Target, the S4 domain-containing protein YaaA from Bacteria: MKLKIHTDYITLGQLLKKGDLIQSGGEAKGYLNSVEVLVNGEKDQRRGRKIRPGDVVETNGVRIEVE
Starting antibody, heavy-chain and light-chain variable domains: VH: QVQLVQSGAEVKKPGASVKVSCKASGYTFTSHTIHWVRQAPGQGLEWIGKILPLFGRTHFNQKFEDRATLTVDRSTSTVYMELSSLRSEDTAVYYCAKTQVGNLLYWGQGTTVTVSS VL: DIQMTQSPSSLSASVGDRVTITCRTSGNIYGDLAWYQQKPGKAPKLLIYNADDLADAVPSRFSGSGSGTDYTLTISSLQPEDFATYYCQHVSSSSRTFGGGTKVEIK

The predicted pose of the binder on its target:
């Protein structure tokens, strides 16, 4: 599924919240400590990772196409 | 084949509580938020709240915050919705739904709850 | 909380007609809007998300558009299986408010 952003980028933590994978920004560290995240096919567990239109995030059985 | 299977119909008296189950299969249960939505007879859809099974974290529509409880049993991949202090206006079909990237893509079959004297 | 005003509340149309349903919001929701179809006795089905993205396996006669506070669902050529009630929904981390619904009846 696609996730639409309205800025040049959002952080990985913001993406997790927008995708309803966490309920608050404070949960991002807990998620990233326990759940694998791939950004464009490579593991990335940084809350502050910049995610831009055209990026693909894969986590916990979901594939997110950012636009 | 994502599936959400809900418990059967309930008949309750005013003032009682009801607990509806939603058993999930076909995906990683802890990875996706489960939402609850109800629909009174002849009426529209009303969002009750959501739970993230990974952390058990909940968020509710303010209307239901004092009466609704969401819980998980990770060993059975089941979410429970409990609504207390039932009134006749709580008569509705109650749905669980799984999000996919924030949108309610997969829905249970619905559970009819009837509140009558 | 964002209020969702859906119009019309009902309509009747013939097979082949173009049908337009609107959803107005009390504040800018930045395209974070979904459309659902519901047939009698069935759970809702996701049609459109992100205001204009078609969900998988949904016929291409369905489309979404809009921005800011004004959003539209269009059925380009109404089919017999499209009689249903349609709901818009604001999609946010804190709220999942639905519109009041639009019942589409086929003549």
């Amino acid at each position: 599924m696609k996730l639409k952003i309205h800025t040049d980028y959002i952080t990985l933590g913001q993406l997790l919240k927008k995708g309803d994978l966490i309920q608050s920004g404070g949960e991002a560290k807990g998620y990233l400590n326990s759940v694998e995240v791939l950004v464009n096919g490579e593991k990335d567990q940084r809350r502050g990772r910049k995610i831009r239109p055209g990026d693909v995030v894969e986590t916990n059985g979901v594939r997110i196409e950012v636009e | 084949q994502v599936q959400l299977v809900q418990s059967g119909a309930e008949v309750k008296k005013p003032g009682a509580s009801v607990k509806v189950s939603c058993k999930a299969s076909g995906y990683t249960f802890t990875s996706h938020t489960i939402h609850w939505v109800r629909q009174a007879p002849g009426q529209g859809l009303e969002w009750i709240g959501k739970i993230l099974p990974l952390f058990g974290r909940t968020h509710f529509n303010q209307k239901f915050e004092d009466r609704a409880t969401l819980t998980v049993d990770r060993s059975t991949s089941t979410v429970y919705m409990e609504l207390s202090s039932l009134r006749s206006e709580d008569t509705a079909v109650y749905y669980c739904a799984k999000t996919q990237v924030g949108n309610l893509l997969y829905w249970g079959q619905g559970t009819t709850v009837t509140v009558s004297s | 909380d964002i209020q969702m005003t859906q119009s019309p509340s009902s309509l009747s149309a013939s097979v082949g007609d173009r049908v337009t349903i609107t959803c107005r919001t009390s504040g800018n929701i930045y395209g974070d809007l979904a459309w659902y179809q519901q047939k009698p006795g069935k759970a809702p089905k996701l049609l459109i998300y992100n205001a204009d993205d078609l969900a998988d396996a949904v016929p291409s006669r369905f489309s979404g558009s809009g921005s800011g506070t004004d959003y539209t669902l269009t059925i380009s050529s109404l089919q017999p299986e499209d009689f249903a009630t349609y709901y818009c929904q604001h999609v946010s981390s804190s709220s999942r408010t639905f519109g009041g619904g639009t019942k589409v009846e086929i003549k």

Residues were numbered sequentially along each chain as shown. The structures and binding effects described here all came from computational models; none was measured in an experiment.

The site brought together several parts of the target. Its first residues, Met1 to Lys4, offered a nonpolar and basic edge, with His6 close by. Next came Lys17 to Gln23, where basic Lys17 and Lys18 sat near acidic Asp20 and nonpolar Leu21 and Ile22. A helix presented Glu27 and Tyr31, while Asn60, Val62 and Ile64 completed the surface, and Glu67 lay at the far end of the chain.

In the starting model, the heavy chain covered the middle of this site. Lys50 formed a salt bridge with the target's Asp20 and Arg57 formed one with Glu27, while Leu52, Leu54 and Phe55 lay along the stretch from Leu21 to Tyr31. Val101 packed against Met1, Leu3 and Ile64. The light chain added salt bridges from Asp32 to Lys18, Asp52 to Lys4 and Arg96 to Asp20. This design was the first current lead.

## Step 1: heavy-chain Ser31Thr/Gln100Trp/light-chain Asp53Glu

Heavy-chain Ser31, in CDR-H1, packed against the target's Asn60. Gln100, in CDR-H3, lay against Met1 and Val62. Light-chain Asp53, in CDR-L2, sat close to Glu67, a residue of the same charge.

The predicted effect of these substitutions on binding, judged against the current lead, was a reduction, and the lead stayed as it was. The model did not place the new side chains confidently enough to assign their contacts, so the cause remained open. Glutamate did keep the negative charge facing Glu67.

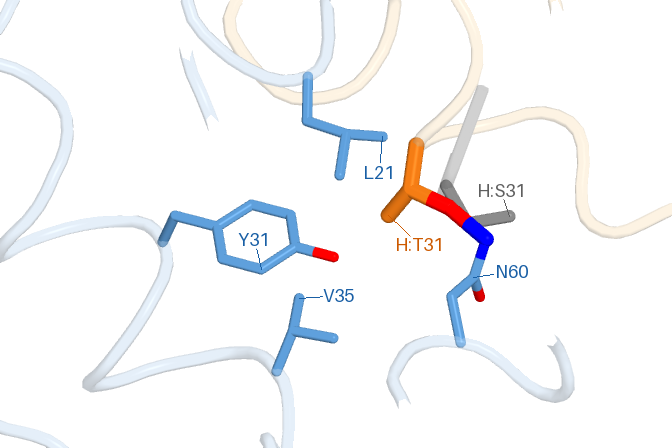
Heavy-chain Ser31Thr, with the old side chain in gray, the new one in orange and the target's Leu21, Tyr31, Val35 and Asn60 in blue. These views use one predicted model apiece and draw its polar contacts as dashes; the text follows the consensus of the predictions, so the two can differ.

## Step 2: heavy-chain Thr33Asn/Leu52Ile/light-chain Ser93Asn

Heavy-chain Thr33, in CDR-H1, hydrogen-bonded to the backbone of the target's Asp20 and packed against that residue. Leu52, in CDR-H2, packed on Leu21, Ile22 and Gln23. Light-chain Ser93, in CDR-L3, rested against Lys17.

The affinity prediction for this combination was a large improvement over the current lead, and it became the new lead. Asn33 kept the earlier contacts and added a hydrogen bond to Asp20 itself. Ile52 still packed on Ile22 and Gln23, and light-chain Asn93 hydrogen-bonded to the backbone of Lys17 and Ile22 while packing on Lys17 and Gln23. The added polar contacts probably helped, but the three changes were never separated, so none can be credited alone.

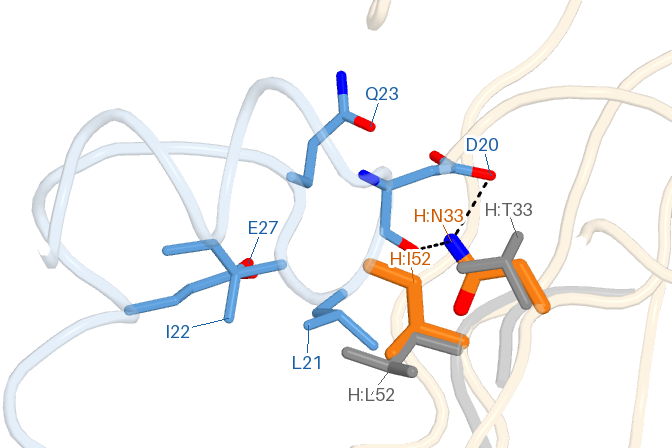
Heavy-chain Thr33Asn and Leu52Ile beside the target's Asp20, Leu21, Ile22, Gln23 and Glu27.

## Step 3: light-chain Asp53Ser

Light-chain Asp53 was still close to the like-charged Glu67 of the target. Serine is smaller and uncharged.

This substitution was predicted to weaken binding to the target, and it was not carried forward. Ser53 made only slight contact with Glu67, and light-chain Asn93 lost its hydrogen bond to the backbone of Lys17. Relieving a charge clash might have been expected to help, so the contacts at position 53 do not explain the result.

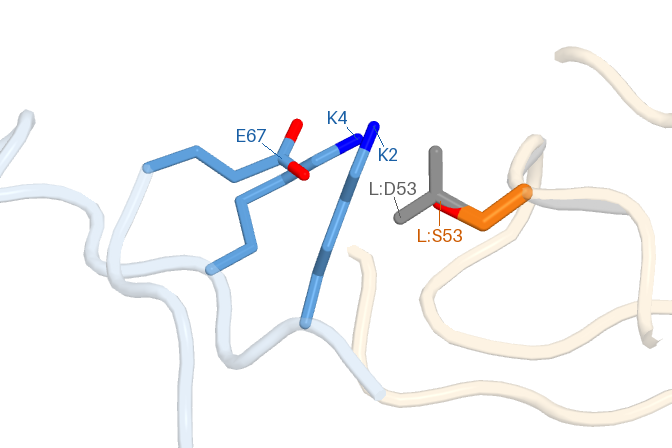
Light-chain Asp53Ser near the target's Lys2, Lys4 and Glu67.

## Step 4: heavy-chain His32Glu/His35Asn/Leu54Val

Heavy-chain His32 packed on the target's Val62, and His35 hydrogen-bonded to Asp20; both belong to CDR-H1. Leu54, in CDR-H2, packed on Tyr31.

With these substitutions, the model expected the binder to bind the target about as before, and the current lead was kept. Glu32 still packed on Val62 and Val54 on Tyr31, whereas Asn35 had no lasting contact with the target. The preserved nonpolar contact at position 54 may have helped to hold the prediction level, though offsetting effects among the three cannot be excluded.

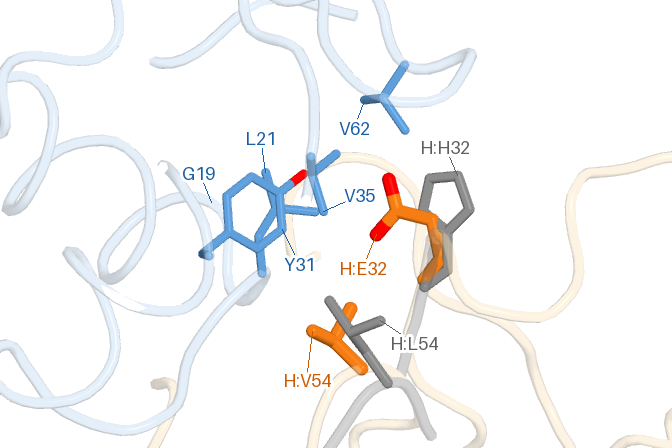
Heavy-chain His32Glu and Leu54Val near the target's Gly19, Leu21, Tyr31, Val35 and Val62.

## Step 5: light-chain Asp53Gln

Here light-chain Asp53, near the target's Glu67, was replaced by glutamine, which is longer than serine and also uncharged.

The predicted effect on binding, judged against the current lead, was a reduction, so aspartate stayed. Gln53 reached Lys2 and Glu67 only marginally, and light-chain Asn93 no longer packed on Gln23. As with serine, removing the like charge brought no predicted gain, and the local contacts do not show why.

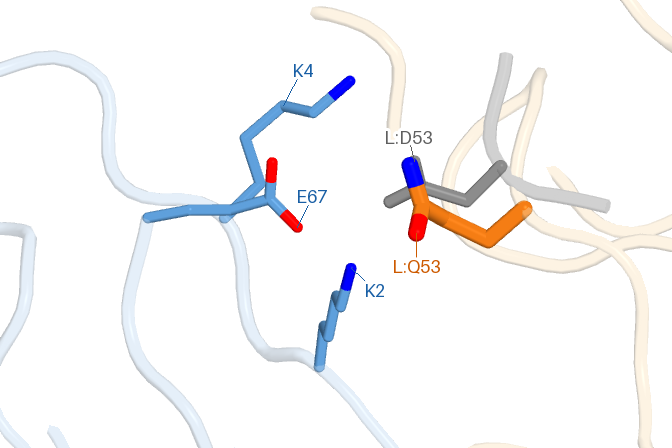
Light-chain Asp53Gln near the target's Lys2, Lys4 and Glu67.

## Step 6: heavy-chain Gln100Met

In the current lead, heavy-chain Gln100 packed on the target's Met1 from CDR-H3. Methionine is similar in length but nonpolar.

The affinity prediction for this substitution showed no real departure from the current lead, which was retained. Met100 packed on both Met1 and Val62. The extra nonpolar contact was apparently too minor, or too well offset elsewhere, to alter the prediction.

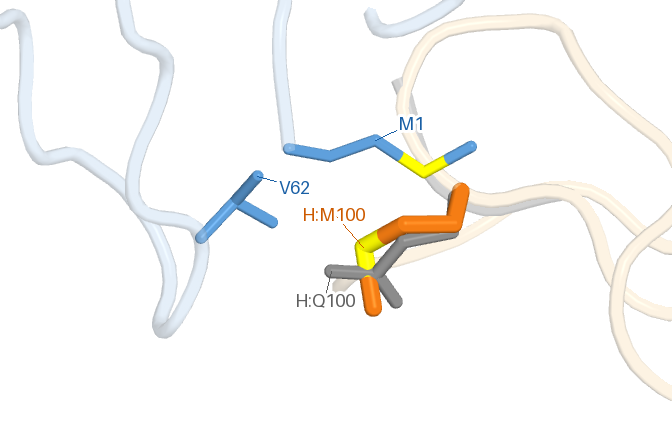
Heavy-chain Gln100Met beside the target's Met1 and Val62.

## Step 7: heavy-chain Phe55His

Heavy-chain Phe55, in CDR-H2, packed on the target's Gly30 and Tyr31.

Replacing it with histidine was predicted to weaken binding to the target, and phenylalanine was kept. His55 met only the edge of Glu27. Light-chain Asn93 gained a hydrogen bond to the backbone of Gln23, but the backbone hydrogen bond from light-chain Tyr30 to His6 disappeared. A likely reason is the loss of phenylalanine's nonpolar packing, which the more polar histidine did not replace.

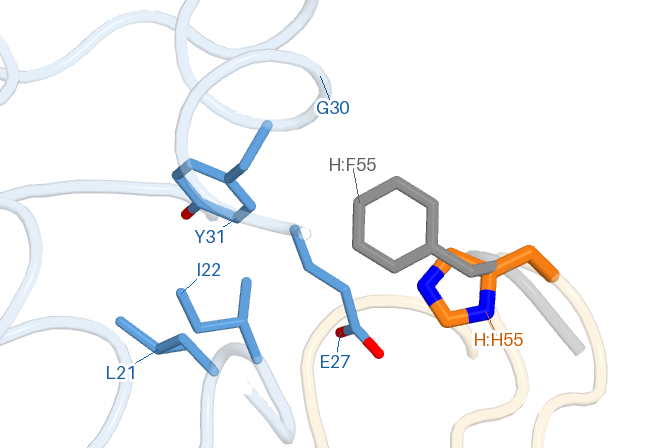
Heavy-chain Phe55His near the target's Leu21, Ile22, Glu27, Gly30 and Tyr31.

## Step 8: heavy-chain His32Ala

Heavy-chain His32 packed on the target's Val62. Alanine removes most of that side chain.

With His32Ala, the binder was predicted to bind the target just as before, and the current lead did not change. Ala32 made no lasting contact with the target. This suggests that the histidine's packing on Val62 contributed little to the predicted binding.

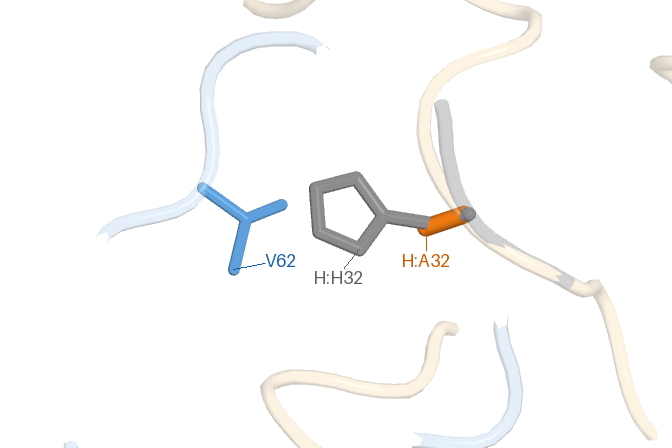
Heavy-chain His32Ala near the target's Val62.

## Step 9: heavy-chain Thr28Asn/Leu54Ile/light-chain Asn93Tyr

Heavy-chain Thr28, in CDR-H1, had only glancing contact with the target's Asn60, while Leu54 packed on Tyr31. Light-chain Asn93 hydrogen-bonded to the backbone of Lys17 and Ile22 and packed on Lys17 and Gln23.

The predicted effect of this combination, judged against the current lead, was a large reduction, and it was set aside. Asn28 gained a hydrogen bond to Asn60, but Ile54 touched Tyr31, Ser34 and Val35 only lightly. Tyr93 kept the packing without the hydrogen bonds. Those lost polar contacts are one plausible cause, though the three effects cannot be separated.

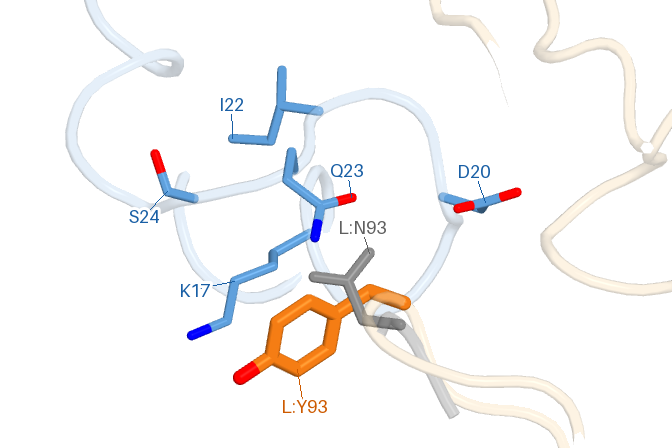
Light-chain Asn93Tyr near the target's Lys17, Asp20, Ile22, Gln23 and Ser24.

## Step 10: heavy-chain Ser31Gly/Lys50Gln/light-chain Asp52Glu

Heavy-chain Ser31 packed on the target's Asn60. Lys50, in CDR-H2, formed a salt bridge with Asp20 and a hydrogen bond with Gln23. Light-chain Asp52, in CDR-L2, formed a salt bridge with Lys4.

The affinity prediction was a decline from the current lead, so none of these substitutions was carried forward. Gly31 made a backbone hydrogen bond to Asn60, and Glu52 preserved the salt bridge to Lys4. Gln50 hydrogen-bonded to Asp20 and Gln23, but a neutral side chain cannot replace lysine's salt bridge, which may account for part of the loss.

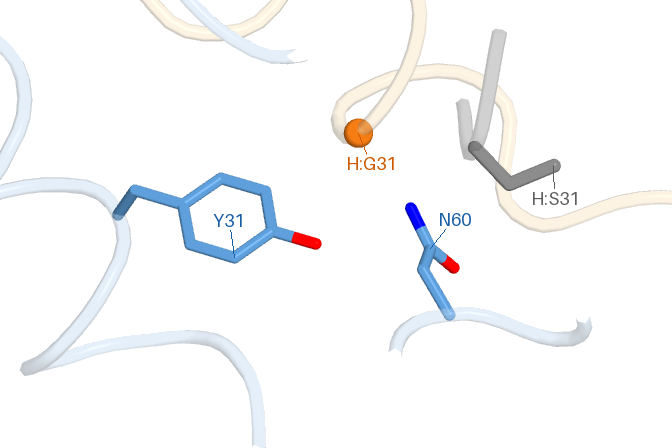
Heavy-chain Ser31Gly near the target's Tyr31 and Asn60.

## Step 11: heavy-chain Ser31Tyr/Phe55Tyr/light-chain Asn93Arg

Heavy-chain Ser31 packed on the target's Asn60, and Phe55 on Gly30 and Tyr31. Light-chain Asn93 made its hydrogen bonds to the backbone of Lys17 and Ile22.

Together, these substitutions were predicted to weaken binding to the target strongly, and the current lead stood. Tyr31 packed on the target's Val35 and Asn60, while Tyr55 hydrogen-bonded to the backbone of Glu27 and Tyr31. Arg93, however, brought a positive charge close to Lys17. That repulsion probably contributed, although the combination does not isolate it.

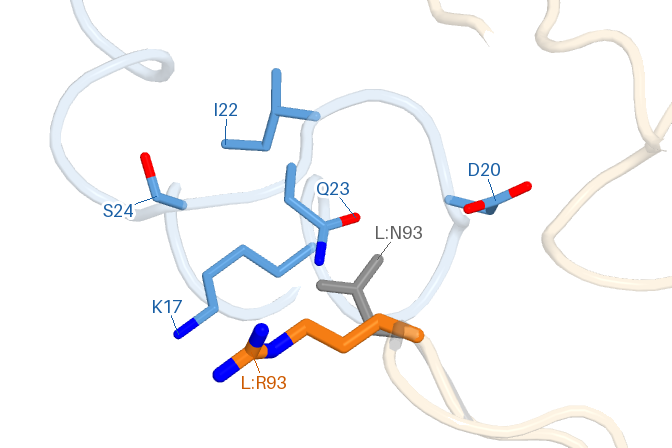
Light-chain Asn93Arg near the target's Lys17, Asp20, Ile22, Gln23 and Ser24.

## Step 12: heavy-chain Ser31Ala/Phe55Asp/light-chain Asp32Asn

Heavy-chain Ser31 and Phe55 had the same partners as in the previous step. Light-chain Asp32, in CDR-L1, formed a salt bridge with the target's Lys18 and a hydrogen bond with His6.

With these substitutions, the model expected the binder to bind the target far less avidly, and they were not kept. Ala31 still packed on Asn60. Asp55 placed a negative charge near Glu27, and Asn32 retained only a hydrogen bond to Lys18. Unfavorable charge changes at these last two positions offer a likely explanation, with their shares unknown.

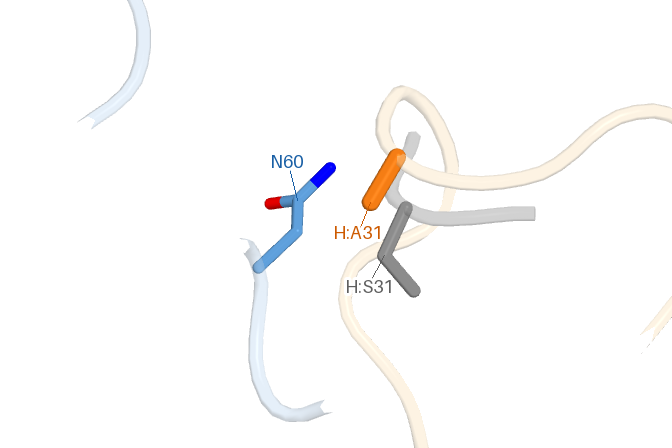
Heavy-chain Ser31Ala near the target's Asn60.

## Step 13: heavy-chain Leu54Phe

Heavy-chain Leu54 packed on the target's Tyr31. Phenylalanine is also nonpolar, but larger and aromatic.

The predicted effect of this substitution on binding, judged against the current lead, was a reduction, and leucine remained. Phe54 packed on Ser34 instead of Tyr31. Trading a large aromatic neighbor for a small polar one may have made poorer use of a nonpolar side chain.

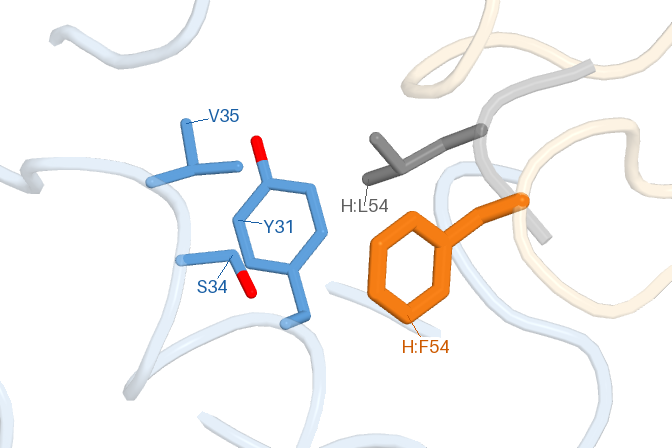
Heavy-chain Leu54Phe near the target's Tyr31, Ser34 and Val35.

## Step 14: heavy-chain His32Val

Heavy-chain His32, still packed on the target's Val62, was replaced this time by valine, a compact nonpolar residue.

The affinity prediction for this substitution was an improvement over the current lead, and it became the new lead. Val32 only grazed Leu21 and Asn60 and no longer packed on Val62. The listed contacts therefore do not explain the gain, particularly as alanine had left the prediction unchanged.

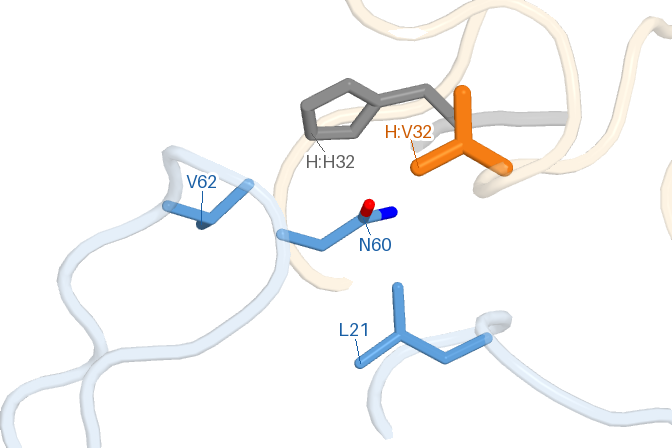
Heavy-chain His32Val near the target's Leu21, Asn60 and Val62.

## Step 15: heavy-chain Ile52Arg

Heavy-chain Ile52, in CDR-H2, packed on the target's Ile22 and Gln23. Arginine is longer and positively charged.

This substitution was predicted to weaken binding to the target strongly, and isoleucine was kept. Arg52 gained a hydrogen bond to the backbone of Leu21 and a salt bridge with Glu27. Yet Leu54 lost its packing on Tyr31, Phe55 its packing on Gly30, and light-chain Asn93 its hydrogen bond to the backbone of Ile22. The new polar contacts probably did not repay the nonpolar ones that were lost.

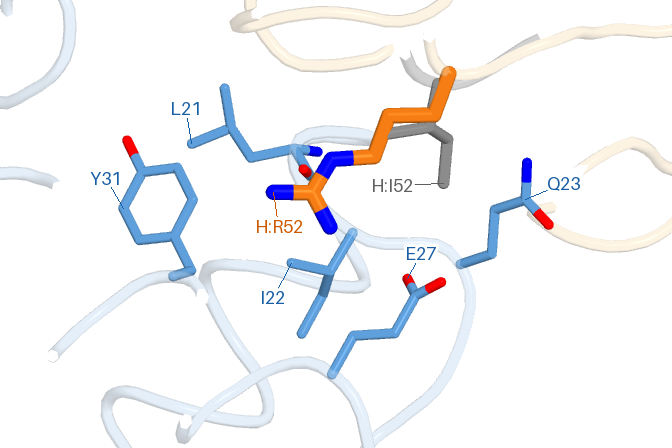
Heavy-chain Ile52Arg near the target's Leu21, Ile22, Gln23, Glu27 and Tyr31.

## Step 16: heavy-chain Gly102Val

Heavy-chain Gly102, in CDR-H3, formed a backbone-to-backbone hydrogen bond with the target's Gly19. Valine adds a nonpolar side chain there.

With Gly102Val, the binder was predicted to bind the target more avidly, and it became the new lead. Val102 lost the hydrogen bond but packed on Leu3 and Gly19. Heavy-chain Leu105 also gained packing on Met1, while His35 lost its hydrogen bond to Asp20. The added nonpolar contact near the start of the target chain probably outweighed these losses.

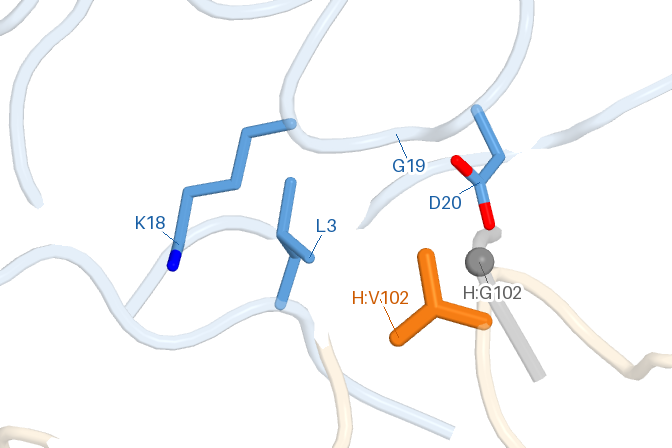
Heavy-chain Gly102Val near the target's Leu3, Lys18, Gly19 and Asp20.

## The overall best design

The lead after Step 16 was the best design overall, with predicted binding far better than that of the starting antibody. It carried heavy-chain His32Val/Thr33Asn/Leu52Ile/Gly102Val/light-chain Ser93Asn.

Final antibody, heavy-chain and light-chain variable domains: VH: QVQLVQSGAEVKKPGASVKVSCKASGYTFTSVNIHWVRQAPGQGLEWIGKIIPLFGRTHFNQKFEDRATLTVDRSTSTVYMELSSLRSEDTAVYYCAKTQVVNLLYWGQGTTVTVSS VL: DIQMTQSPSSLSASVGDRVTITCRTSGNIYGDLAWYQQKPGKAPKLLIYNADDLADAVPSRFSGSGSGTDYTLTISSLQPEDFATYYCQHVSNSSRTFGGGTKVEIK

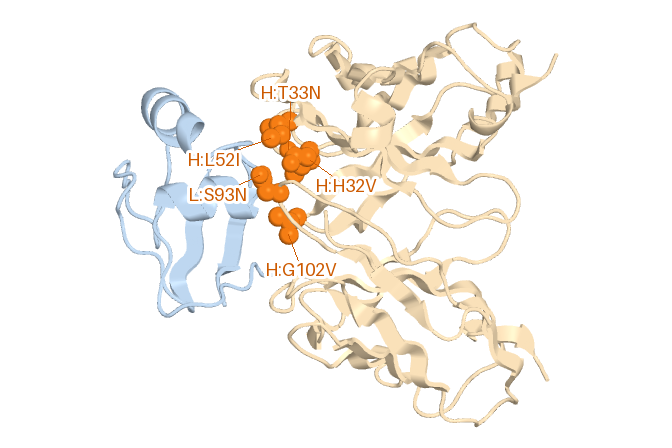
The whole final complex, with the target in pale blue, the binder in pale orange and the side chains that differ from the start as orange spheres.

## What this target wants from a binder

The predictions favored charges that complement the target. Heavy-chain Lys50 and light-chain Arg96 faced Asp20, heavy-chain Arg57 faced Glu27, and light-chain Asp32 and Asp52 faced Lys18 and Lys4. Neutral replacements at heavy-chain 50 and light-chain 32 appeared only in weaker combinations, so their individual costs remain uncertain.

Heavy-chain positions 52, 54 and 55 favored nonpolar side chains along the Leu21-to-Tyr31 stretch. Arginine at 52, phenylalanine at 54 and histidine at 55 each lowered the prediction alone. Valine at 54 was tolerated within a neutral combination, so keeping contact with Tyr31 seems more useful than adding bulk. In CDR-H3, valine at 102 was favored beside Leu3 and Gly19, while position 100 accepted methionine without gain.

Light-chain position 93 appeared to suit asparagine, a small polar residue able to hydrogen-bond around Lys17 and Ile22. Tyrosine and arginine there both came in much weaker combinations, and a positive charge beside Lys17 is best avoided. Asparagine at heavy-chain 33 belonged to the same favorable combination and also lacks a test of its own.

Two positions call for caution. Light-chain Asp53 is best left alone, even though it sits near Glu67: serine and glutamine each weakened the prediction, and glutamate did no better within its combination. At heavy-chain 32, valine was favored and alanine was neutral, for reasons the contacts do not reveal.